User: The target is the serine/threonine-protein kinase bsk2 from Pisum sativum: MLSPLGKGGYNNEEGAENEFSFQEWTQQVQNILNTKKFGDIAFRDKDFKNTIEYYSKSVVMMSVPSATVFARRAFSYLMSEQAELALRDAMQVQVCIPDWPTSFYLQALALSKLRMETDAQDMLNDFAASRSTSIA

The starting binder is a nanobody: QVQLVETGGGLVQPGGSLKLSCAASGSTKNMVVVGWYRQAPGKQRELVATMVTYGVVHSEDSVKGRFTISRDNAKNTVYLQMNSLKPEDTAVYYCNALALGGRPSDYWGQGTQVTVSS

The predicted pose of the binder on its target:
């Protein structure tokens, strides 16, 4: 009954037999939009502690979280001295958008904060090499 | 694929000790960050301790000085030595590994129950 409904906003015309389900759907959509909105505001304001809190709720509520949410939470983890959690989110960015350079830069920065400079450089080198092979 | 299997959980009295083991198998070459998380009933999963290839160790304040993460690369095994256990340490403990690559992966074990009863 509580289906994840992440895109298109709302569907208010399921008929009478789905009235309770429609109300629950509408409430879930509103909660998702508000939670993400508060995360976006916190990120703009450089309130990284609250950014992490709101985006963590948003990820749980969404069936398909956006690469931007993961990228901004990763950056917020880096600013909060939680580089290992930042690395995990930065890897999710790569899963969402495999060729987006932001994911590789966030991974490299997280690895560097973990004092894994060789792995950080290898990450950037592997990204550069993959771009070269696709040209060939 | 990497598979993580935790062992060593159980029932222990306050002040006691346990050593958890996490055996890793499969394609373990690119596992650069390993760690332990825990989840008590009704709570969010939380980081307990983590380490990287070069021995950097990070522990949550509540377990600092009591829990020690270590790694035996020859056996592909990660350990969590838990001393001076408290009832608040009761949780399911999960092993975690991050593997870098063209398709990065975040691997989790099934978890092992640790119960500290007063």
């Amino acid at each position: 009954m509580l289906s994840p409904l992440g895109k298109g906003g709302y569907n208010n015309e399921e008929g009478a037999e789905n009235e309770f389900s429609f109300q629950e759907w509408t409430q879930q959509v509103q909660n998702i939009l508000n939670t993400k909105k508060f995360g976006d505001i916190a990120f703009r304001d450089k309130d990284f502690k609250n950014t992490i809190e709101y985006y963590s709720k948003s990820v749980v509520m969404m069936s398909v979280p956006s690469a931007t949410v993961f990228a901004r939470r990763a950056f917020s983890y880096l600013m909060s001295e939680q580089a290992e959690l930042a690395l995990r989110d930065a890897m999710q960015v790569q899963v969402c958008i495999p060729d987006w350079p932001t994911s590789f830069y966030l991974q490299a920065l997280a690895l560097s904060k973990l004092r894994m400079e060789t792995d950080a450089q290898d990450m950037l080198n592997d990204f550069a090499a993959s771009r070269s092979t696709s040209i060939a | 694929q990497v598979q993580l299997v935790e062992t060593g959980g159980g029932l222990v009295q306050p002040g006691g000790s346990l050593k958890l083991s996490c055996a890793a198998s499969g394609s373990t070459k690119n596992m650069v960050v390993v760690g332990w998380y825990r989840q008590a009933p009704g709570k969010q999963r939380e980081l307990v301790a983590t380490m990287v290839t070069y021995g950097v160790v990070h522990s949550e304040d509540s377990v600092k000085g009591r829990f020690t993460i270590s790694r035996d690369n020859a056996k592909n095994t990660v350990y969590l030595q838990m001393n001076s256990l408290k009832p608040e340490d009761t949780a399911v403990y999960y092993c975690n590994a991050l593997a870098l690559g063209g398709r990065p992966s975040d691997y989790w074990g099934q978890g092992t129950q640790v119960t500290v009863s007063s």

How does it sit?

Reply: All structures and binding outcomes here are computed, not measured. Numbering runs sequentially along each chain, without an antibody scheme.

The nanobody rests on a largely helical surface. Its V33 touches target L87, framework Y37 meets target R88, and CDR2 covers target L114 and M116. CDR3 lies against target R88, M91, Q94, L111 and M123.

User: The first trial pairs G102D with P104L in CDR3. G102 hydrogen-bonds through its backbone to target Q94, and P104 packs against it. Beneficial, detrimental or neutral?

Reply: Strongly detrimental, by prediction. No reliable pose emerges, and the two substitutions' effects cannot be separated.

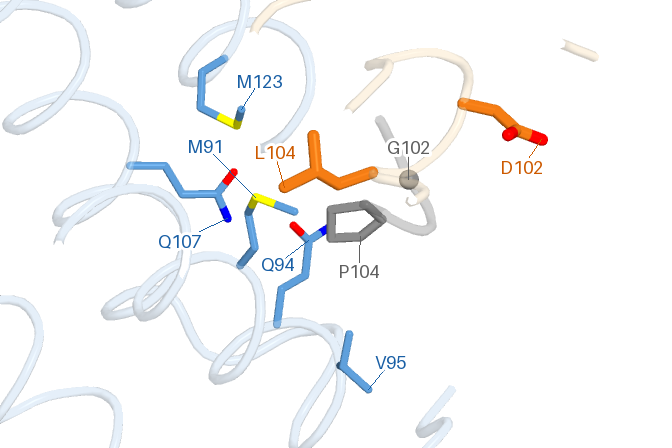
G102D and P104L near target M91, Q94 and V95, with old side chains gray, new ones orange and target residues blue. The close-ups each come from a single predicted structure, whose polar contacts are dashed; the text goes by what most predictions agree on, which may be fewer bonds.

User: V33 in CDR1 touches target L87, and Y54 in CDR2 touches target M116. How do V33I and Y54W together affect the bound state?

Reply: Its predicted stability is essentially unaltered. I33 reaches target E84 as well as L87, while W54 hydrogen-bonds to the backbone of target L114 and leans on R115. These contacts bring no net gain, so the starting design remains the working design.

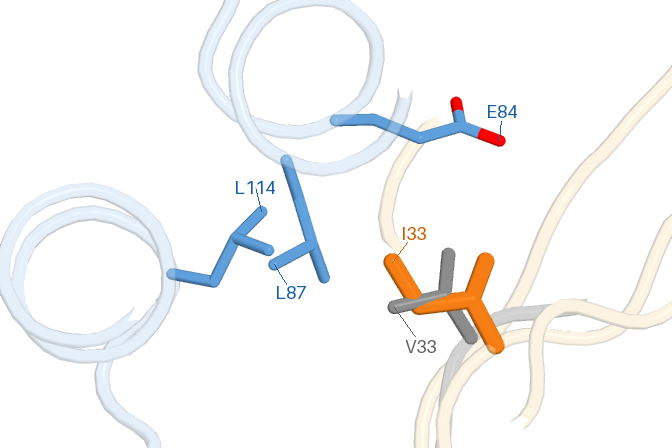
V33I with target E84, L87 and L114.

User: L100 in CDR3 sits against target M91, L111 and M123. With L100M, is the complex more or less stable?

Reply: More stable, as modelled. M100 keeps those partners and adds target D119, while binder V52 picks up target L87. The longer, unbranched methionine probably fits this mostly hydrophobic patch better. L100M enters the working design.

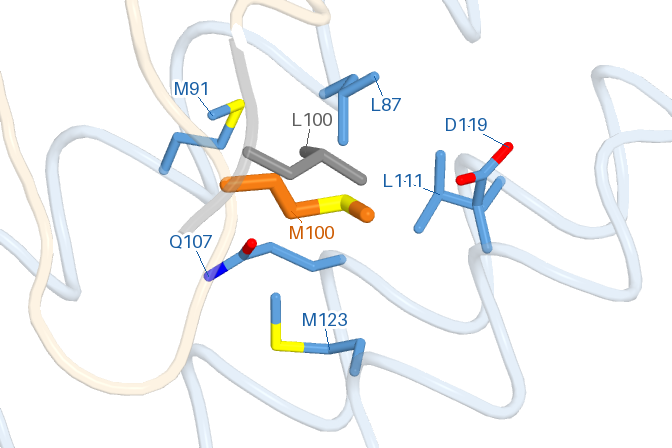
L100M among target M91, L111, D119 and M123.

User: G102 now grazes target Q94 and D126, and P104 rests on target Q94 and V95. How do G102S and P104L together change affinity?

Reply: They lower predicted affinity. S102 only brushes target D126, and L104 moves to target L87 and M91. The nanobody shifts, gaining contacts around target L114 to M116 but loosening CDR1's hold on target L87 and R88. The leucine may pull the loop out of position, though it is not tested alone.

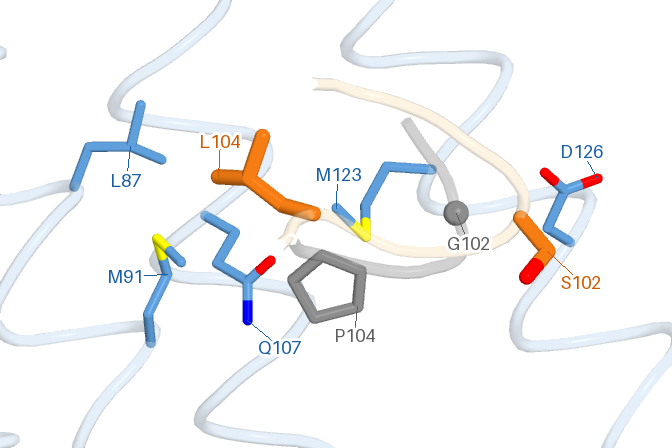
G102S and P104L, poses superposed, with target L87, M91 and D126.

User: N96 in CDR3 hydrogen-bonds to target R88. Is N96G predicted to improve on the working design?

Reply: No, it is a large predicted step backward, with no dependable pose. Glycine removes a side-chain partner for the arginine and may also make the base of CDR3 too flexible.

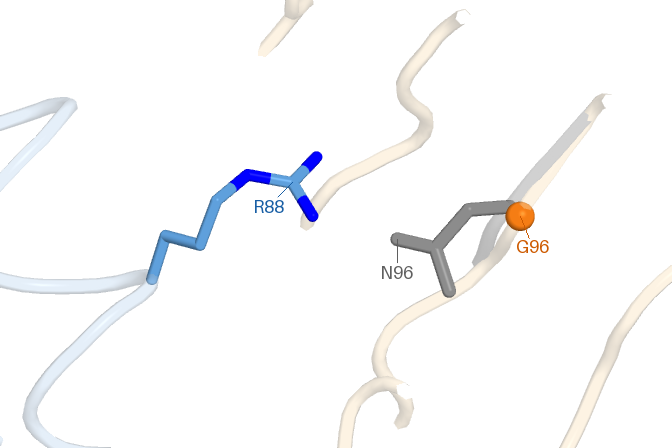
N96G overlaid on the earlier pose beside target R88.

User: G35 in CDR1 only skims target R88. Would one expect G35T to bind less well?

Reply: Yes, weaker binding is expected. T35 also just skims target R88, but binder V34 and T50 lose their hydrogen bonds to it, and Y37 loses its packing. Glycine probably leaves space that the arginine needs.

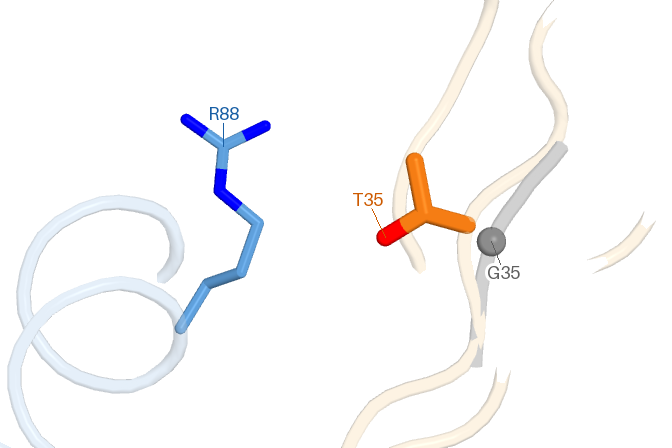
G35T beside target R88.

User: P104 lies against target Q94 and V95. Which label fits P104F: beneficial, detrimental or neutral?

Reply: The prediction is severely detrimental, and no convincing pose forms. The aromatic ring may be too bulky for this part of the loop.

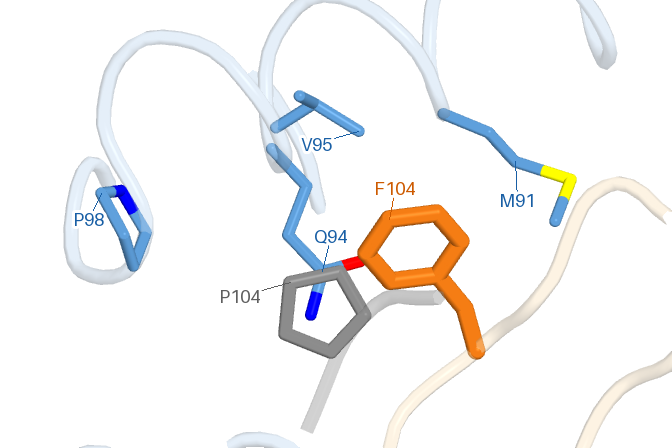
P104F with target M91, Q94, V95 and P98.

User: What does P104E, replacing the same proline against target Q94 and V95, do to the bound state?

Reply: The modelled bound state is destabilised. E104 finds no lasting partner, and binder G101 loses its backbone hydrogen bond to target Q94. A long, charged side chain seems to pack poorly here and disturb the neighbouring backbone.

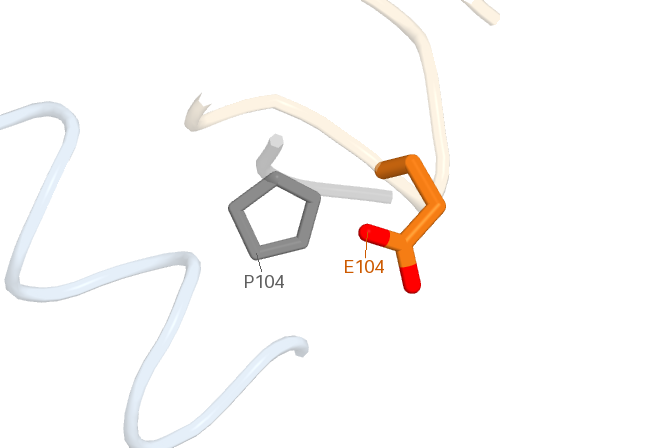
P104E, poses superposed, with no target residue near enough to draw.

User: D106 in CDR3 hydrogen-bonds to target Q92 and touches V95. Does D106Y make the complex more or less stable?

Reply: Far less stable in the prediction, with no trustworthy pose. A short carboxylate suits the glutamine's amide, and a large tyrosine probably cannot reproduce that geometry.

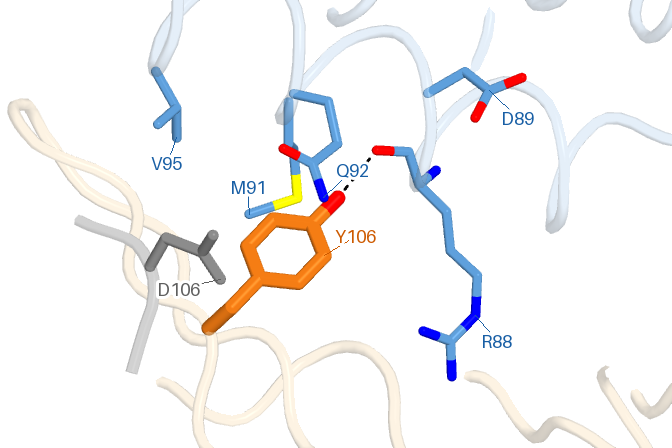
D106Y near target R88, Q92 and V95.

User: L98 in CDR3 packs against target R88 and M91. What does L98N do to affinity?

Reply: Predicted affinity falls sharply. N98 keeps only target M91. Binder V34 and T50 lose their hydrogen bonds to target R88, and binder V56 leaves target E84. Leucine's nonpolar surface likely holds the arginine's aliphatic stem in place for its other partners.

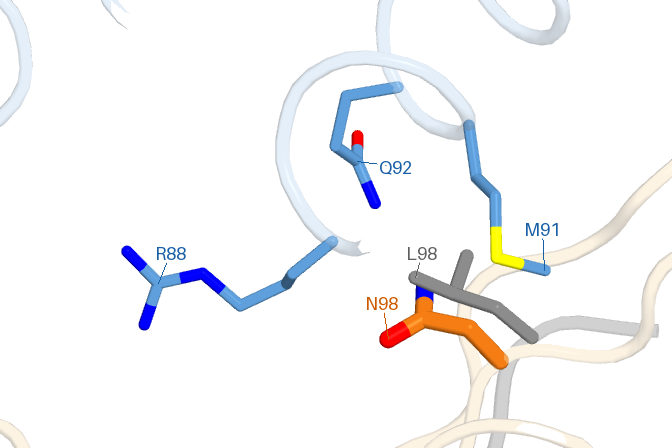
L98N with target R88, M91 and Q92.

User: G102 lightly touches target Q94 and D126. Is G102N alone a predicted improvement?

Reply: No, predicted binding is roughly equal. N102 makes the same faint contacts, so glycine appears dispensable here. The working design still carries only L100M.

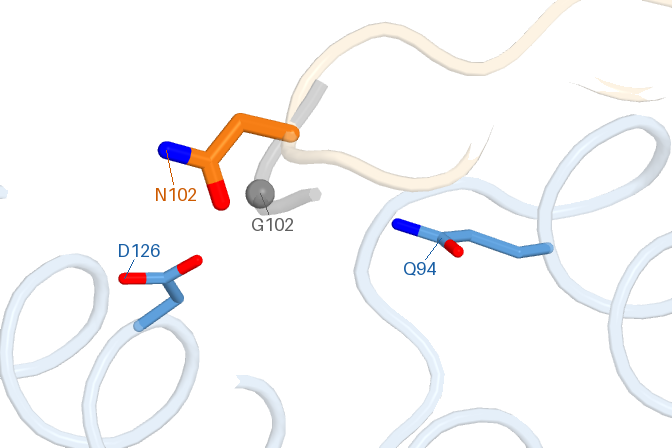
G102N with target Q94 and D126.

User: V56 in CDR2 contacts target E84 and L114, and P104 contacts target Q94 and V95. Would one expect weaker binding from V56W with P104K?

Reply: Yes, much weaker binding is expected. W56 retains only target L114, and K104 has no steady partner. Binder L47 gains contact with target R88, but G101 loses its bond to target Q94. That echoes P104E, suggesting that long side chains of either charge fit poorly at 104, though the tryptophan may share the blame.

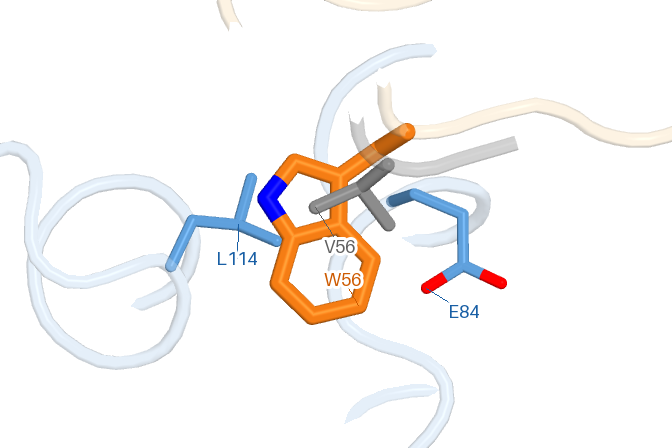
V56W with target E84 and L114.

User: V33 now meets target L87, R88 and M91, and L98 meets the last two. Is V33W with L98R beneficial, detrimental or neutral?

Reply: Highly detrimental, as computed, without a credible pose. Tryptophan could crowd the site, and arginine would place a positive charge beside target R88. Either might be responsible.

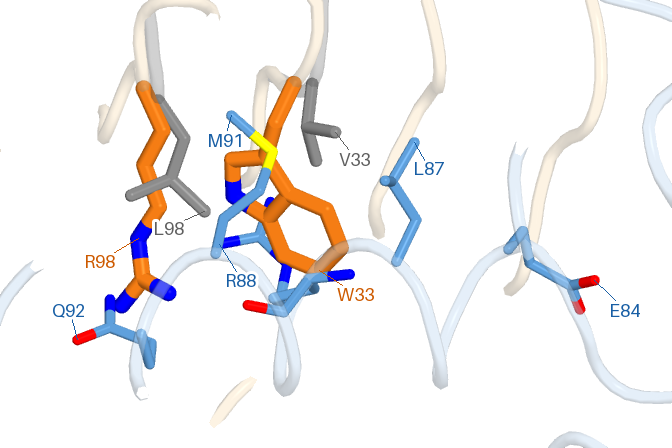
V33W and L98R overlaid on the earlier pose with target L87, R88 and M91.

User: T50 in CDR2 hydrogen-bonds to target R88. How does T50Q affect the bound state?

Reply: It is greatly destabilised in the prediction. Q50 lies against target E84 instead, and the nanobody repositions. New contacts form with target M91, R115 and M116, but binder V33 leaves target L87 and R88, and V34 loses its bond to that arginine. Glutamine is probably too long to stand in for threonine's hydroxyl.

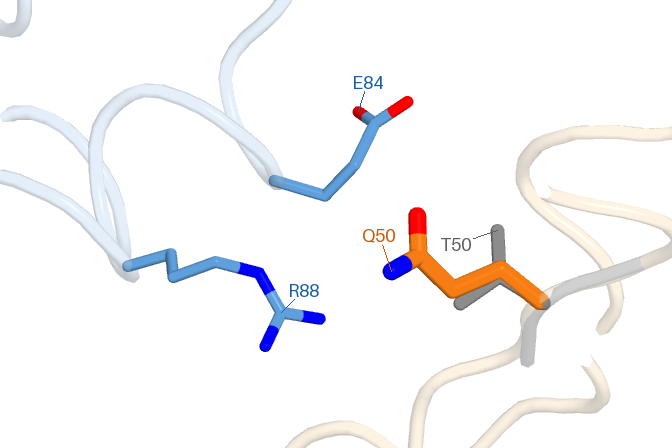
T50Q, poses superposed, with target E84 and R88.

User: G102 brushes target Q94 and D126, while P104 sits on target Q94 and V95. With G102R and P104S, is the complex more or less stable?

Reply: It is predicted to be more stable. R102 hydrogen-bonds through its backbone to target Q94 and packs against D126, while S104 stays on target Q94. Arginine's reach and charge plausibly suit the aspartate, and serine may be small enough to fit where larger residues do not. Neither can be credited alone, and both join the working design.

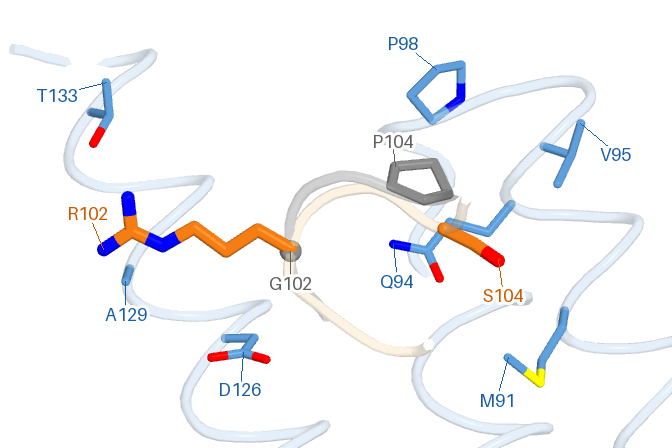
G102R and P104S with target Q94, V95 and D126.

User: Y54 in CDR2 has no consistent target contact in this design. How does Y54N change affinity?

Reply: It raises predicted affinity. N54 hydrogen-bonds to the backbone of target L114 and packs against M116. W54 also bonds to that backbone, without net benefit alongside V33I, so asparagine's compactness may matter as well as the bond. Y54N is kept.

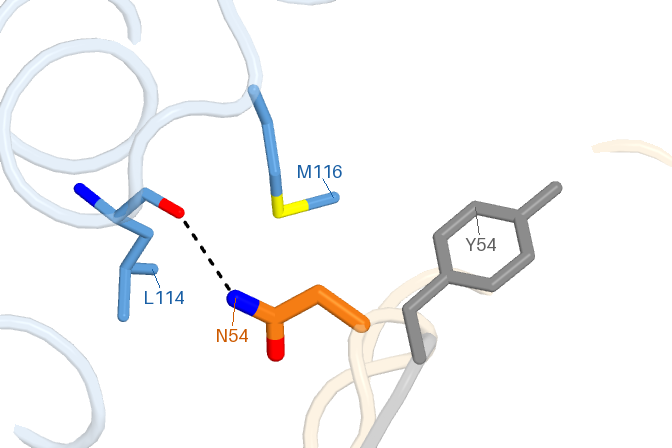
Y54N with target L114 and M116.

User: Which design is best overall?

Reply: The one carrying Y54N, L100M, G102R and P104S. Its interface is confidently modelled, and its predicted binding is far better than the starting design's.

Its sequence is: QVQLVETGGGLVQPGGSLKLSCAASGSTKNMVVVGWYRQAPGKQRELVATMVTNGVVHSEDSVKGRFTISRDNAKNTVYLQMNSLKPEDTAVYYCNALAMGRRSSDYWGQGTQVTVSS

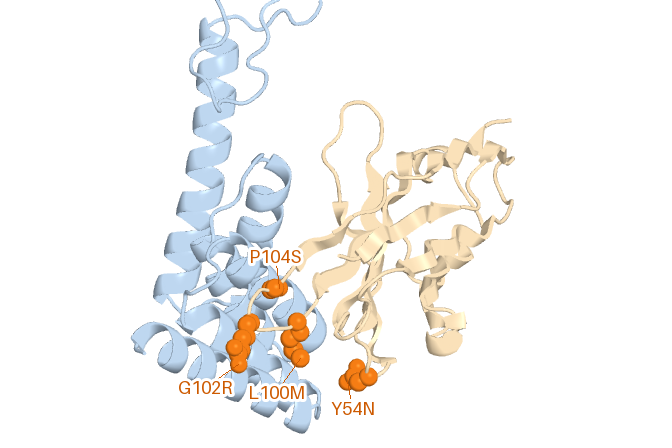
The final complex, with the target pale blue, the binder pale orange and the substituted side chains as orange spheres.

User: What does this target want from a binder?

Reply: The predictions favor a close-fitting cradle for target R88. The binder supplies hydrogen bonds from the V34 backbone, Y37, T50 and N96, nonpolar packing from V33 and L98, and room at G35.

Around that centre, they favor flexible, hydrophobic methionine at binder 100 against target M91, L111 and M123, and compact, polar asparagine at binder 54 beside the backbone of target L114. Binder V52 and V56 add packing on target E84 and L114. Along CDR3, they favor backbone bonds from G101 and R102 to target Q94, the pairing of R102 near target D126 with a small serine at binder 104, and aspartate at binder 106 for target Q92.

They disfavor bulky or long, charged side chains at binder 104, tyrosine at 106, glycine at 96, polar replacements at 98 and added bulk at 35 or 50. Above all, avoid disturbing the contacts with target R88, since new contacts elsewhere do not compensate in these models.